Editing a minibinder against a bacterial thioesterase domain-containing protein

The target is a thioesterase domain-containing protein from a Deltaproteobacteria bacterium.

Target sequence: MGIPHTPPARFEVEEDGAVVLPMDHPLAHDGVYLSCALVELAAQLAGRALGSSTVARAGVLVEVRELRLAARAVAGGTRLLPELVIERAAPPLPRVFVRLPGVLEARLTLKVAG

Starting minibinder: MSEELKKAKEVVEKALKEGKDVKIIVFVKDGKTYLGIIEEDGSVVPLPRSDIDSIEEINDLILNNKKF

Structure prediction before any mutation:
Amino acid sequence: MGIPHTPPARFEVEEDGAVVLPMDHPLAHDGVYLSCALVELAAQLAGRALGSSTVARAGVLVEVRELRLAARAVAGGTRLLPELVIERAAPPLPRVFVRLPGVLEARLTLKVAG
Amino acid sequence: MSEELKKAKEVVEKALKEGKDVKIIVFVKDGKTYLGIIEEDGSVVPLPRSDIDSIEEINDLILNNKKF
Repeated sequence: MGIPHTPPARFEVEEDGAVVLPMDHPLAHDGVYLSCALVELAAQLAGRALGSSTVARAGVLVEVRELRLAARAVAGGTRLLPELVIERAAPPLPRVFVRLPGVLEARLTLKVAG
Repeated sequence: MSEELKKAKEVVEKALKEGKDVKIIVFVKDGKTYLGIIEEDGSVVPLPRSDIDSIEEINDLILNNKKF
């Protein structure tokens, strides 16, 4: 897969696991995030939970399964406490369930580009 | 309507109608961020993040079809 060449902009994760959505992140439009775009946040959190900074920062191909959106959009400045469950940690296709409360939930299979 | 949006809608709508997963990737190319809709054959239909109207249409398809 030769699709991504550089990784998307990183979200900062606080020591307690919380994420405050930046107002001017590339995925925000006028300080608002469409919920489907926050699949990228879910992918970064999944990669972080698997202990791979390369996965968290690379343009990782993510297969999103069982995606459900809880809201249409989320305002920048919102503080999220994500919930994660590692269902399979082992390569080649780690799997993580991610819930962003009030935003989305999805089951992600991560593939590190080559 | 762009050809990319037409194709992305077809892919999403087909997946939802068939009870299949909607597959999404976020990526960066040439300094621009895209939302990619992944087809069954692995092809990617790219939607620029800057095309907020297109992203809204895809978001709304997913939101409305997955509500319970």

All structures and binding outcomes here are computed predictions, not measurements.

Round 1 makes two binder edits, R49M and D60T. R49, in a loop, lies against target P26 and L27 and hydrogen-bonds to H29 and the nearby backbone, while D60, in the second helix, forms a salt bridge with target R72. The pair is predicted to improve binding greatly and becomes the reference. M49 rests on target L27 and A37, with a backbone hydrogen bond to H29, and T60 has no lasting contact. Methionine plausibly suits that nonpolar patch, though this round cannot separate the edits.

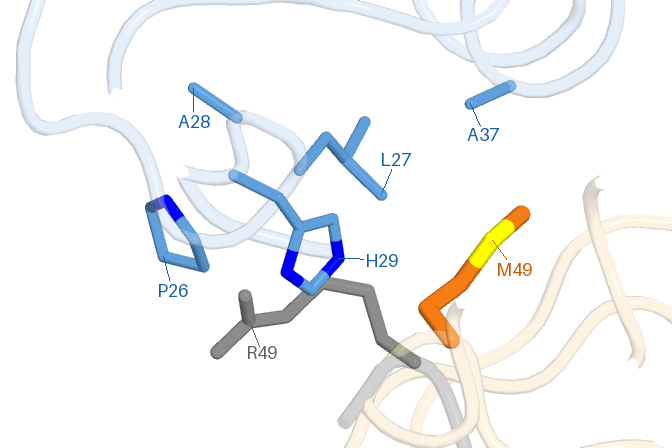
R49M near target P26, L27, H29 and A37, with the old side chain gray, the new one orange and target residues blue. In every panel, a dashed line is a polar contact in that particular model; a bond that most other predictions lack is treated as absent in the text.

Round 2 tries I25Q, V26E, S50A and N59L. In the binder's first strand, I25 grazes target L61 and V62, and V26 meets P8 and E40. Binder S50 brushes target H29, and N59 sits against target L34 and C36, hydrogen-bonding to the backbone of C36 and R72. The variant comes out far behind in the prediction, with no reliable pose. A negative charge beside target E40 and the loss of asparagine's polar group are both suspects.

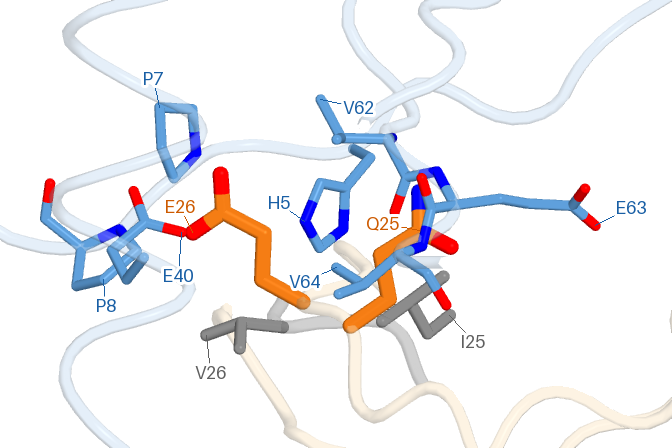
V26E and I25Q, overlaid on the earlier pose, near target P8, E40 and V62.

Round 3 pairs L35V with L63P. Binder L35, in the second strand, just reaches target C36, while L63, in the second helix, covers target L69, A71 and R72. Predicted binding is essentially unchanged, so the reference stays. V35 grazes target A37, and P63 trades side-chain packing for a backbone hydrogen bond with target L69. Binder N59 and T60 gain backbone hydrogen bonds to target R72, which may offset the lost packing and the broken salt bridge between binder E56 and that arginine.

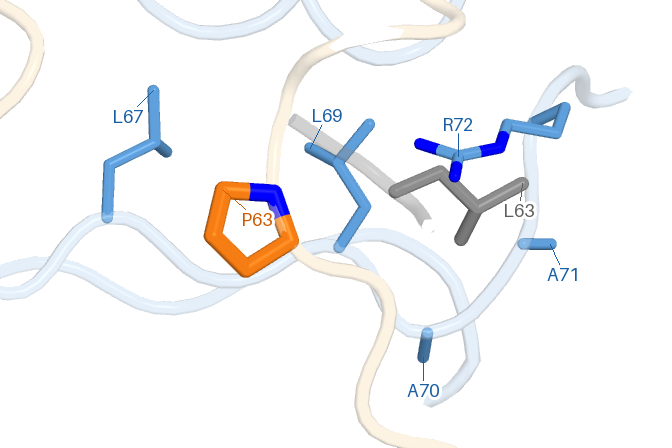
L63P near target L69, A71 and R72.

Round 4 tests M49R alone, replacing the methionine that touches target L27, A37 and H29. By the model, this design is much less likely to bind. The arginine returns to target P26 and L27 but misses A37 and H29, and binder N59 loses its packing on target L34. Since T60 stays in place, the comparison supports methionine itself, probably as the better match for the nonpolar surface.

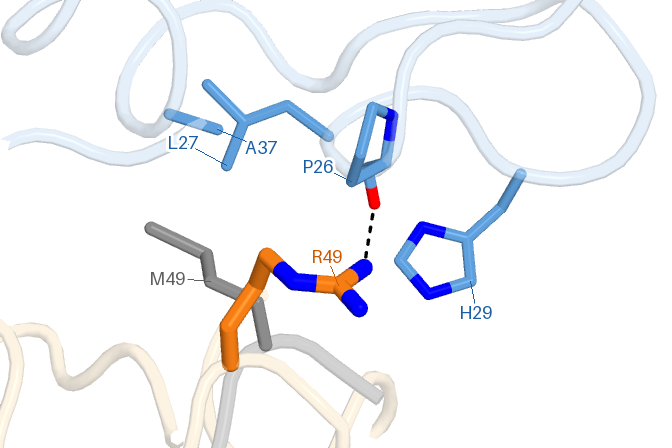
M49R near target P26, L27, H29 and A37.

Round 5 combines V26K, F27S, V28Q and I38Y. Binder V26, F27 and V28 run along the target's H5 to P8 stretch, with V28 bonded backbone to backbone with T6, and binder I38 touches target E63. The set is predicted to impair binding severely. No dependable pose emerges. Polar side chains may fit poorly against this proline-rich stretch, but no single edit can be blamed.

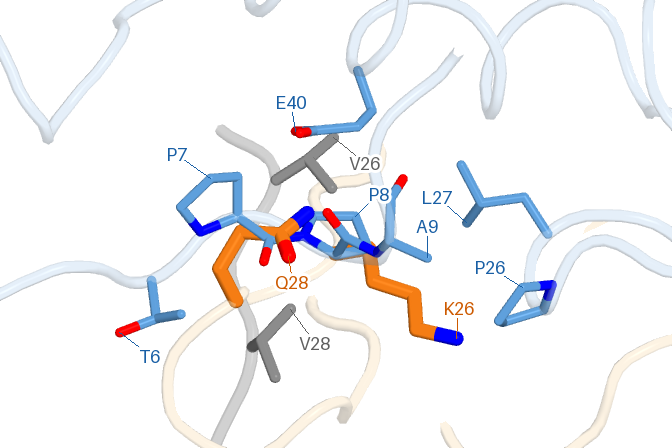
V26K and V28Q, overlaid on the earlier pose, near target T6, P7, P8 and E40.

Round 6 brings I24L, V26I, T33I and M49V. Binder I24 rests on target V39 and L67 and pairs its backbone with V64. Binder V26 and T33 both touch target P8, and M49 touches L27 and A37. In the prediction, the variant falls far behind, and the model cannot place it with confidence. Every new side chain is hydrophobic, so shape may matter as much as greasiness.

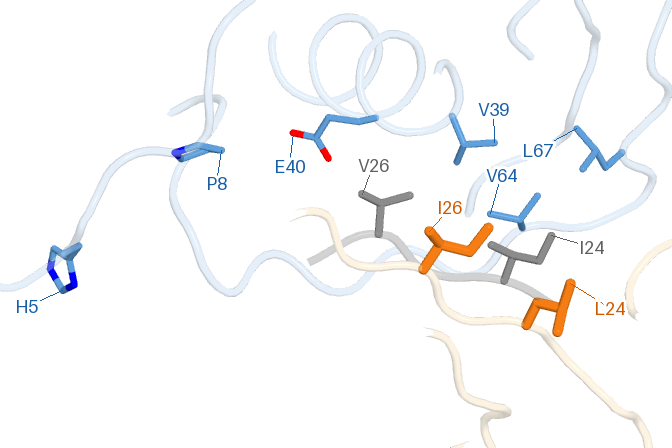
V26I and I24L near target P8, V39, E40 and L67.

Round 7 makes the single edit N59I, at the helical residue that contacts target L34 and bonds to the backbone of C36 and R72. The model rates it far less likely to bind and finds no convincing pose. Isoleucine, like the leucine of round 2, has no side-chain group for hydrogen bonding, which suggests that asparagine's amide anchors this helix.

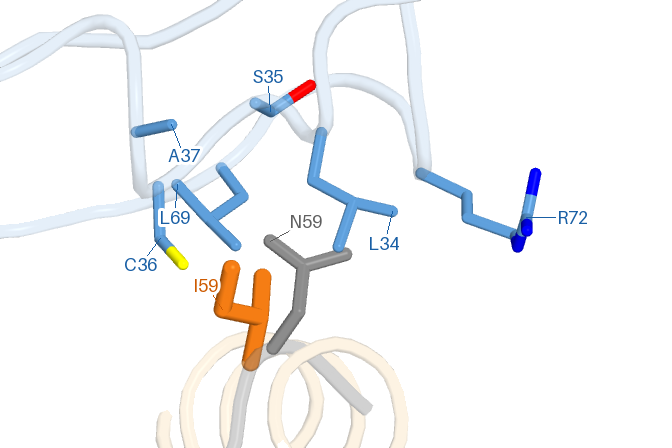
N59I, overlaid on the earlier pose, near target L34, C36 and R72.

Round 8 changes a lysine in the binder's tail that leans on target R68, with K66Q. This is predicted to improve binding, and the variant becomes the reference. Q66 keeps the R68 contact and adds a hydrogen bond to the backbone of target L69. That bond may secure the tail enough to outweigh the contacts lost between binder V28 and target T6, and between binder I62 and target L67.

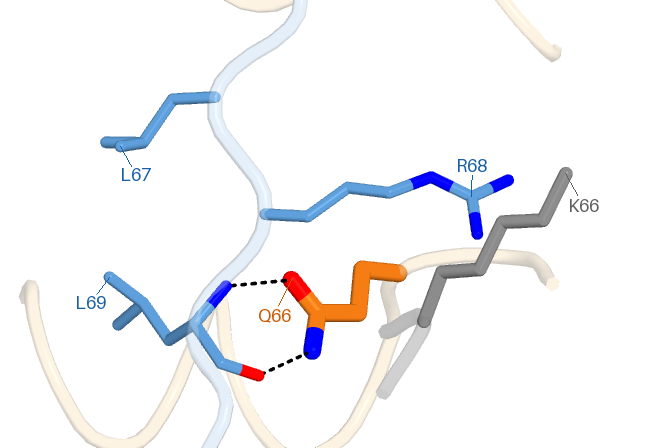
K66Q near target L67, R68 and L69.

Round 9 tries L63S, where the leucine spans target L69, A71 and R72. It comes out well behind in the prediction. Serine only skims L69 and R72, and binder D21 loses its hydrogen bond to the target's E66 backbone. The likely cost is lost packing, without the compensating bonds seen in the proline variant.

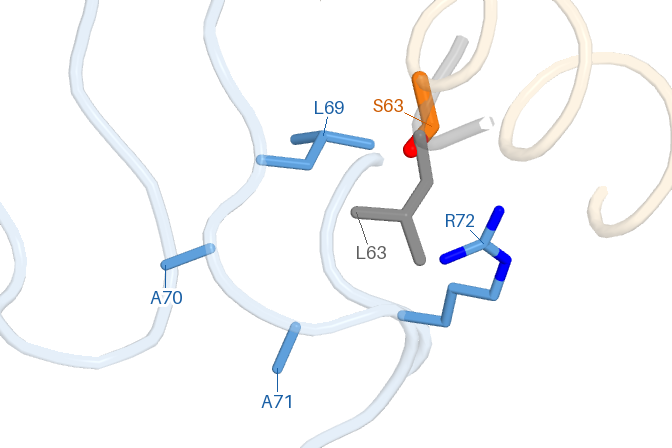
L63S near target L69, A71 and R72.

Round 10 introduces K23Y in a binder loop, where the lysine lies against target R65 despite their like charges. Binding is predicted to be badly impaired, and no trustworthy pose results. The contacts do not explain this, although the lysine's salt bridge with target E63 in the starting model hints at a role tyrosine could not fill.

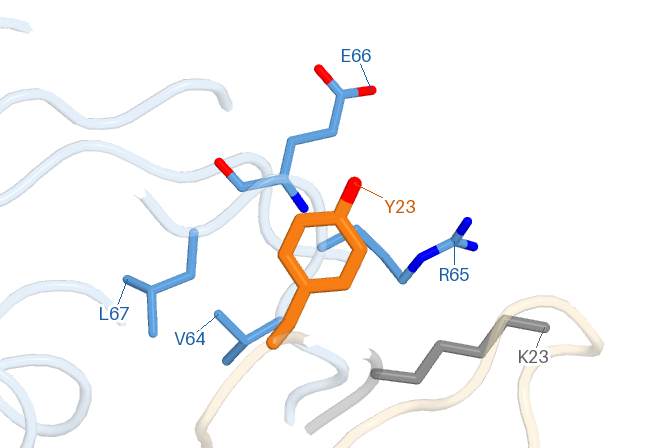
K23Y, overlaid on the earlier pose, near target V64, R65 and E66.

Round 11 makes I25M, at a strand position resting on target L61. The variant is more likely to bind, by the model, and takes over as the reference. M25 touches target V39 and L61 only lightly, while binder M49 regains a backbone hydrogen bond to target H29 and leaves A37. These small shifts do not clearly account for the gain.

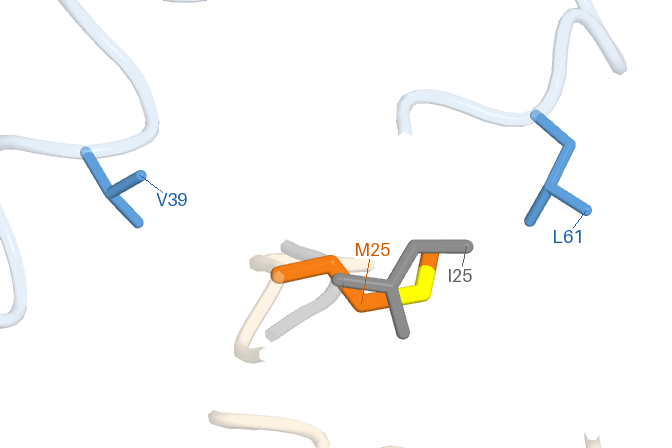
I25M near target V39 and L61, with the old binder overlaid on the new pose.

Round 12 tests L63E, again replacing the leucine over target L69, A71 and R72. The prediction puts it far behind. Glutamate forms a salt bridge with R72 but gives up the packing, and binder I24 slips off target C36 and L67. A charge pair apparently does not repay those losses.

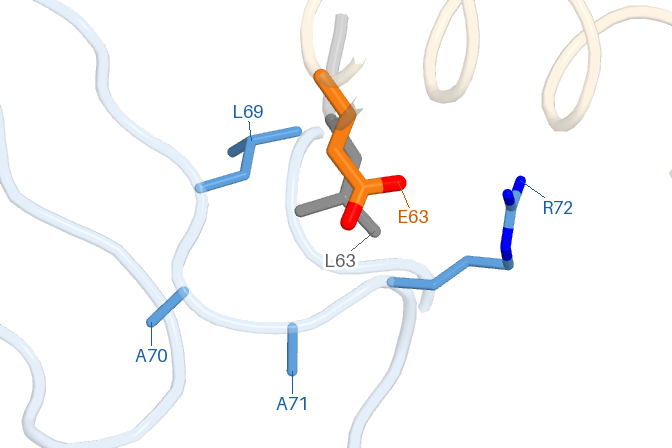
L63E near target L69, A71 and R72.

Round 13 groups I24M, L35F, M49A and L63V. Binder I24 packs against target C36, V39 and L67, and binder L35 grazes C36. M49 touches target L27, and L63 covers L69, A71 and R72. Together the edits are predicted to impair binding sharply. F35 now contacts target C36 and A37, but M24 loses C36 and L67, A49 hardly reaches L27, and V63 misses A71. Thinner packing at several sites may be responsible.

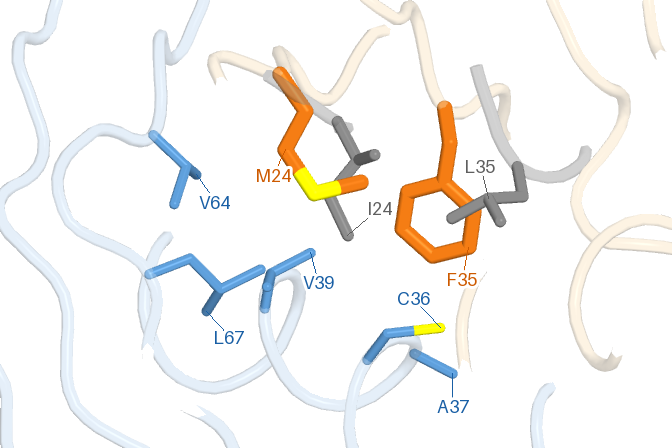
I24M and L35F near target C36, A37, V39 and L67.

Round 14 applies V26A, Q66E, K67R and F68Y. Binder V26 contacts target L27 and E40, the other three residues all touch target R68, and Q66 also bonds to the L69 backbone. This design is much less likely to bind, according to the model. A26 meets target P8 and E40, but none of the edited tail residues holds a contact, and binder I24 loses its packing. Either the loosened tail or the shifted strand could explain the drop.

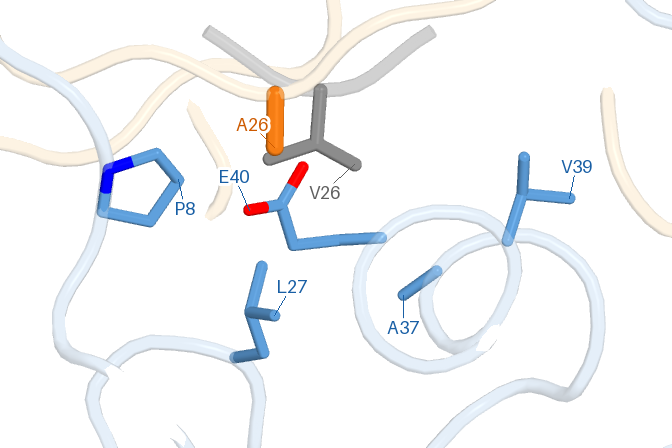
V26A near target P8, L27 and E40.

Round 15 tries L63M, exchanging the leucine on target L69, A71 and R72 for another hydrophobic residue. It trails the reference by a wide margin in the prediction. Methionine touches the same target residues, so the contacts offer no explanation. Hydrophobic character alone seems insufficient here.

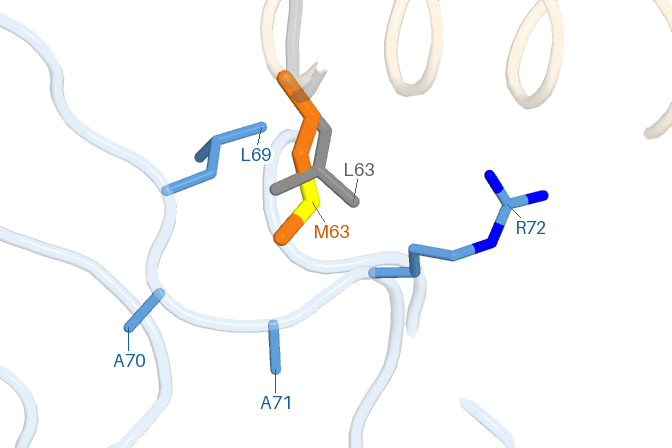
L63M near target L69, A71 and R72.

Round 16 pairs V26N with I62M. Binder V26 sits on target L27 and E40, and I62, in the second helix, on target L69. The two are predicted to impair binding strongly. N26 contacts target P8 and E40 but not L27, while M62 stays on L69. Losing valine's nonpolar contact may matter, though neither edit is tested alone.

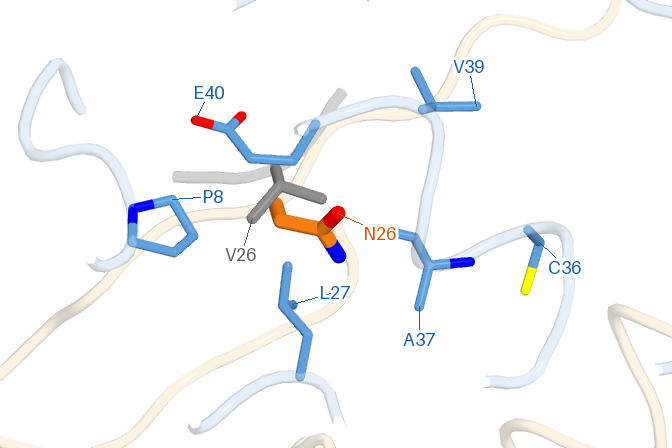
V26N near target P8, L27 and E40.

Round 17 combines M25F, L63Y, Q66R and K67R. Binder M25 grazes target V39 and L61, and L63 covers target L69, A71 and R72. Binder Q66 and K67 hydrogen-bond to target L69 and R68, respectively. The variant comes out ahead in the prediction and becomes the reference. Y63 adds target A70 to leucine's contacts, R66 bonds backbone to backbone with L69, and F25 and R67 touch the target only lightly. Binder F68 gains target L69 and A70, and T60 hydrogen-bonds to target R72. Broader coverage of this loop is a plausible cause, but the four edits share the credit.

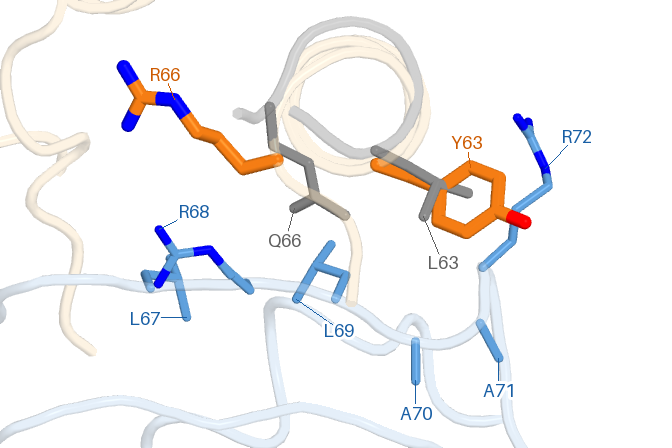
L63Y and Q66R near target R68, L69, A70, A71 and R72.

That design is the best overall, predicted to bind far better than the start, with a confidently modeled interface. It carries I25F, R49M, D60T, L63Y, K66R and K67R.

Final minibinder: MSEELKKAKEVVEKALKEGKDVKIFVFVKDGKTYLGIIEEDGSVVPLPMSDIDSIEEINTLIYNNRRF

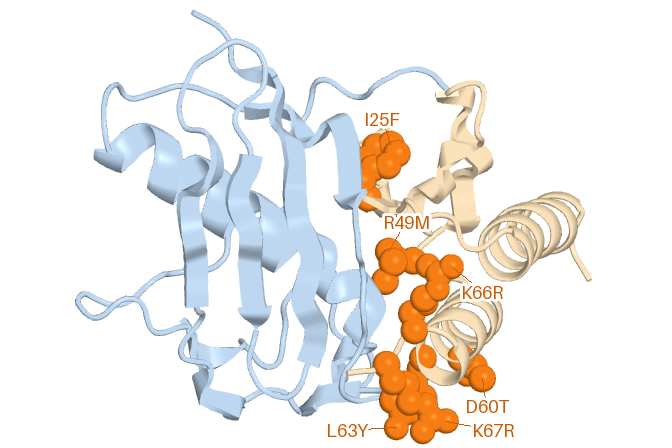
The final complex, with the target pale blue, the binder pale orange and side chains that differ from the start as orange spheres.

For this target, the predictions favor nonpolar packing held in place by hydrogen bonds to the target's backbone. Single edits support binder M49 beside target L27, N59 bonded to target C36 and R72, and K23 near target E63. Binder I24, on target C36, V39 and L67, and V26, on target P8, L27 and E40, also look worth keeping, though they were only changed in groups. Position 25 accommodates methionine or phenylalanine.

Along the target's R68 to R72 loop, the predictions favor leucine or, with its accompanying edits, tyrosine at binder position 63, a residue at 66 that bonds to target L69, and a tail that stays in contact through F68. They disfavor arginine at 49, an aliphatic replacement at 59, tyrosine at 23, and serine, glutamate or methionine at 63, even when the edit brings a new salt bridge.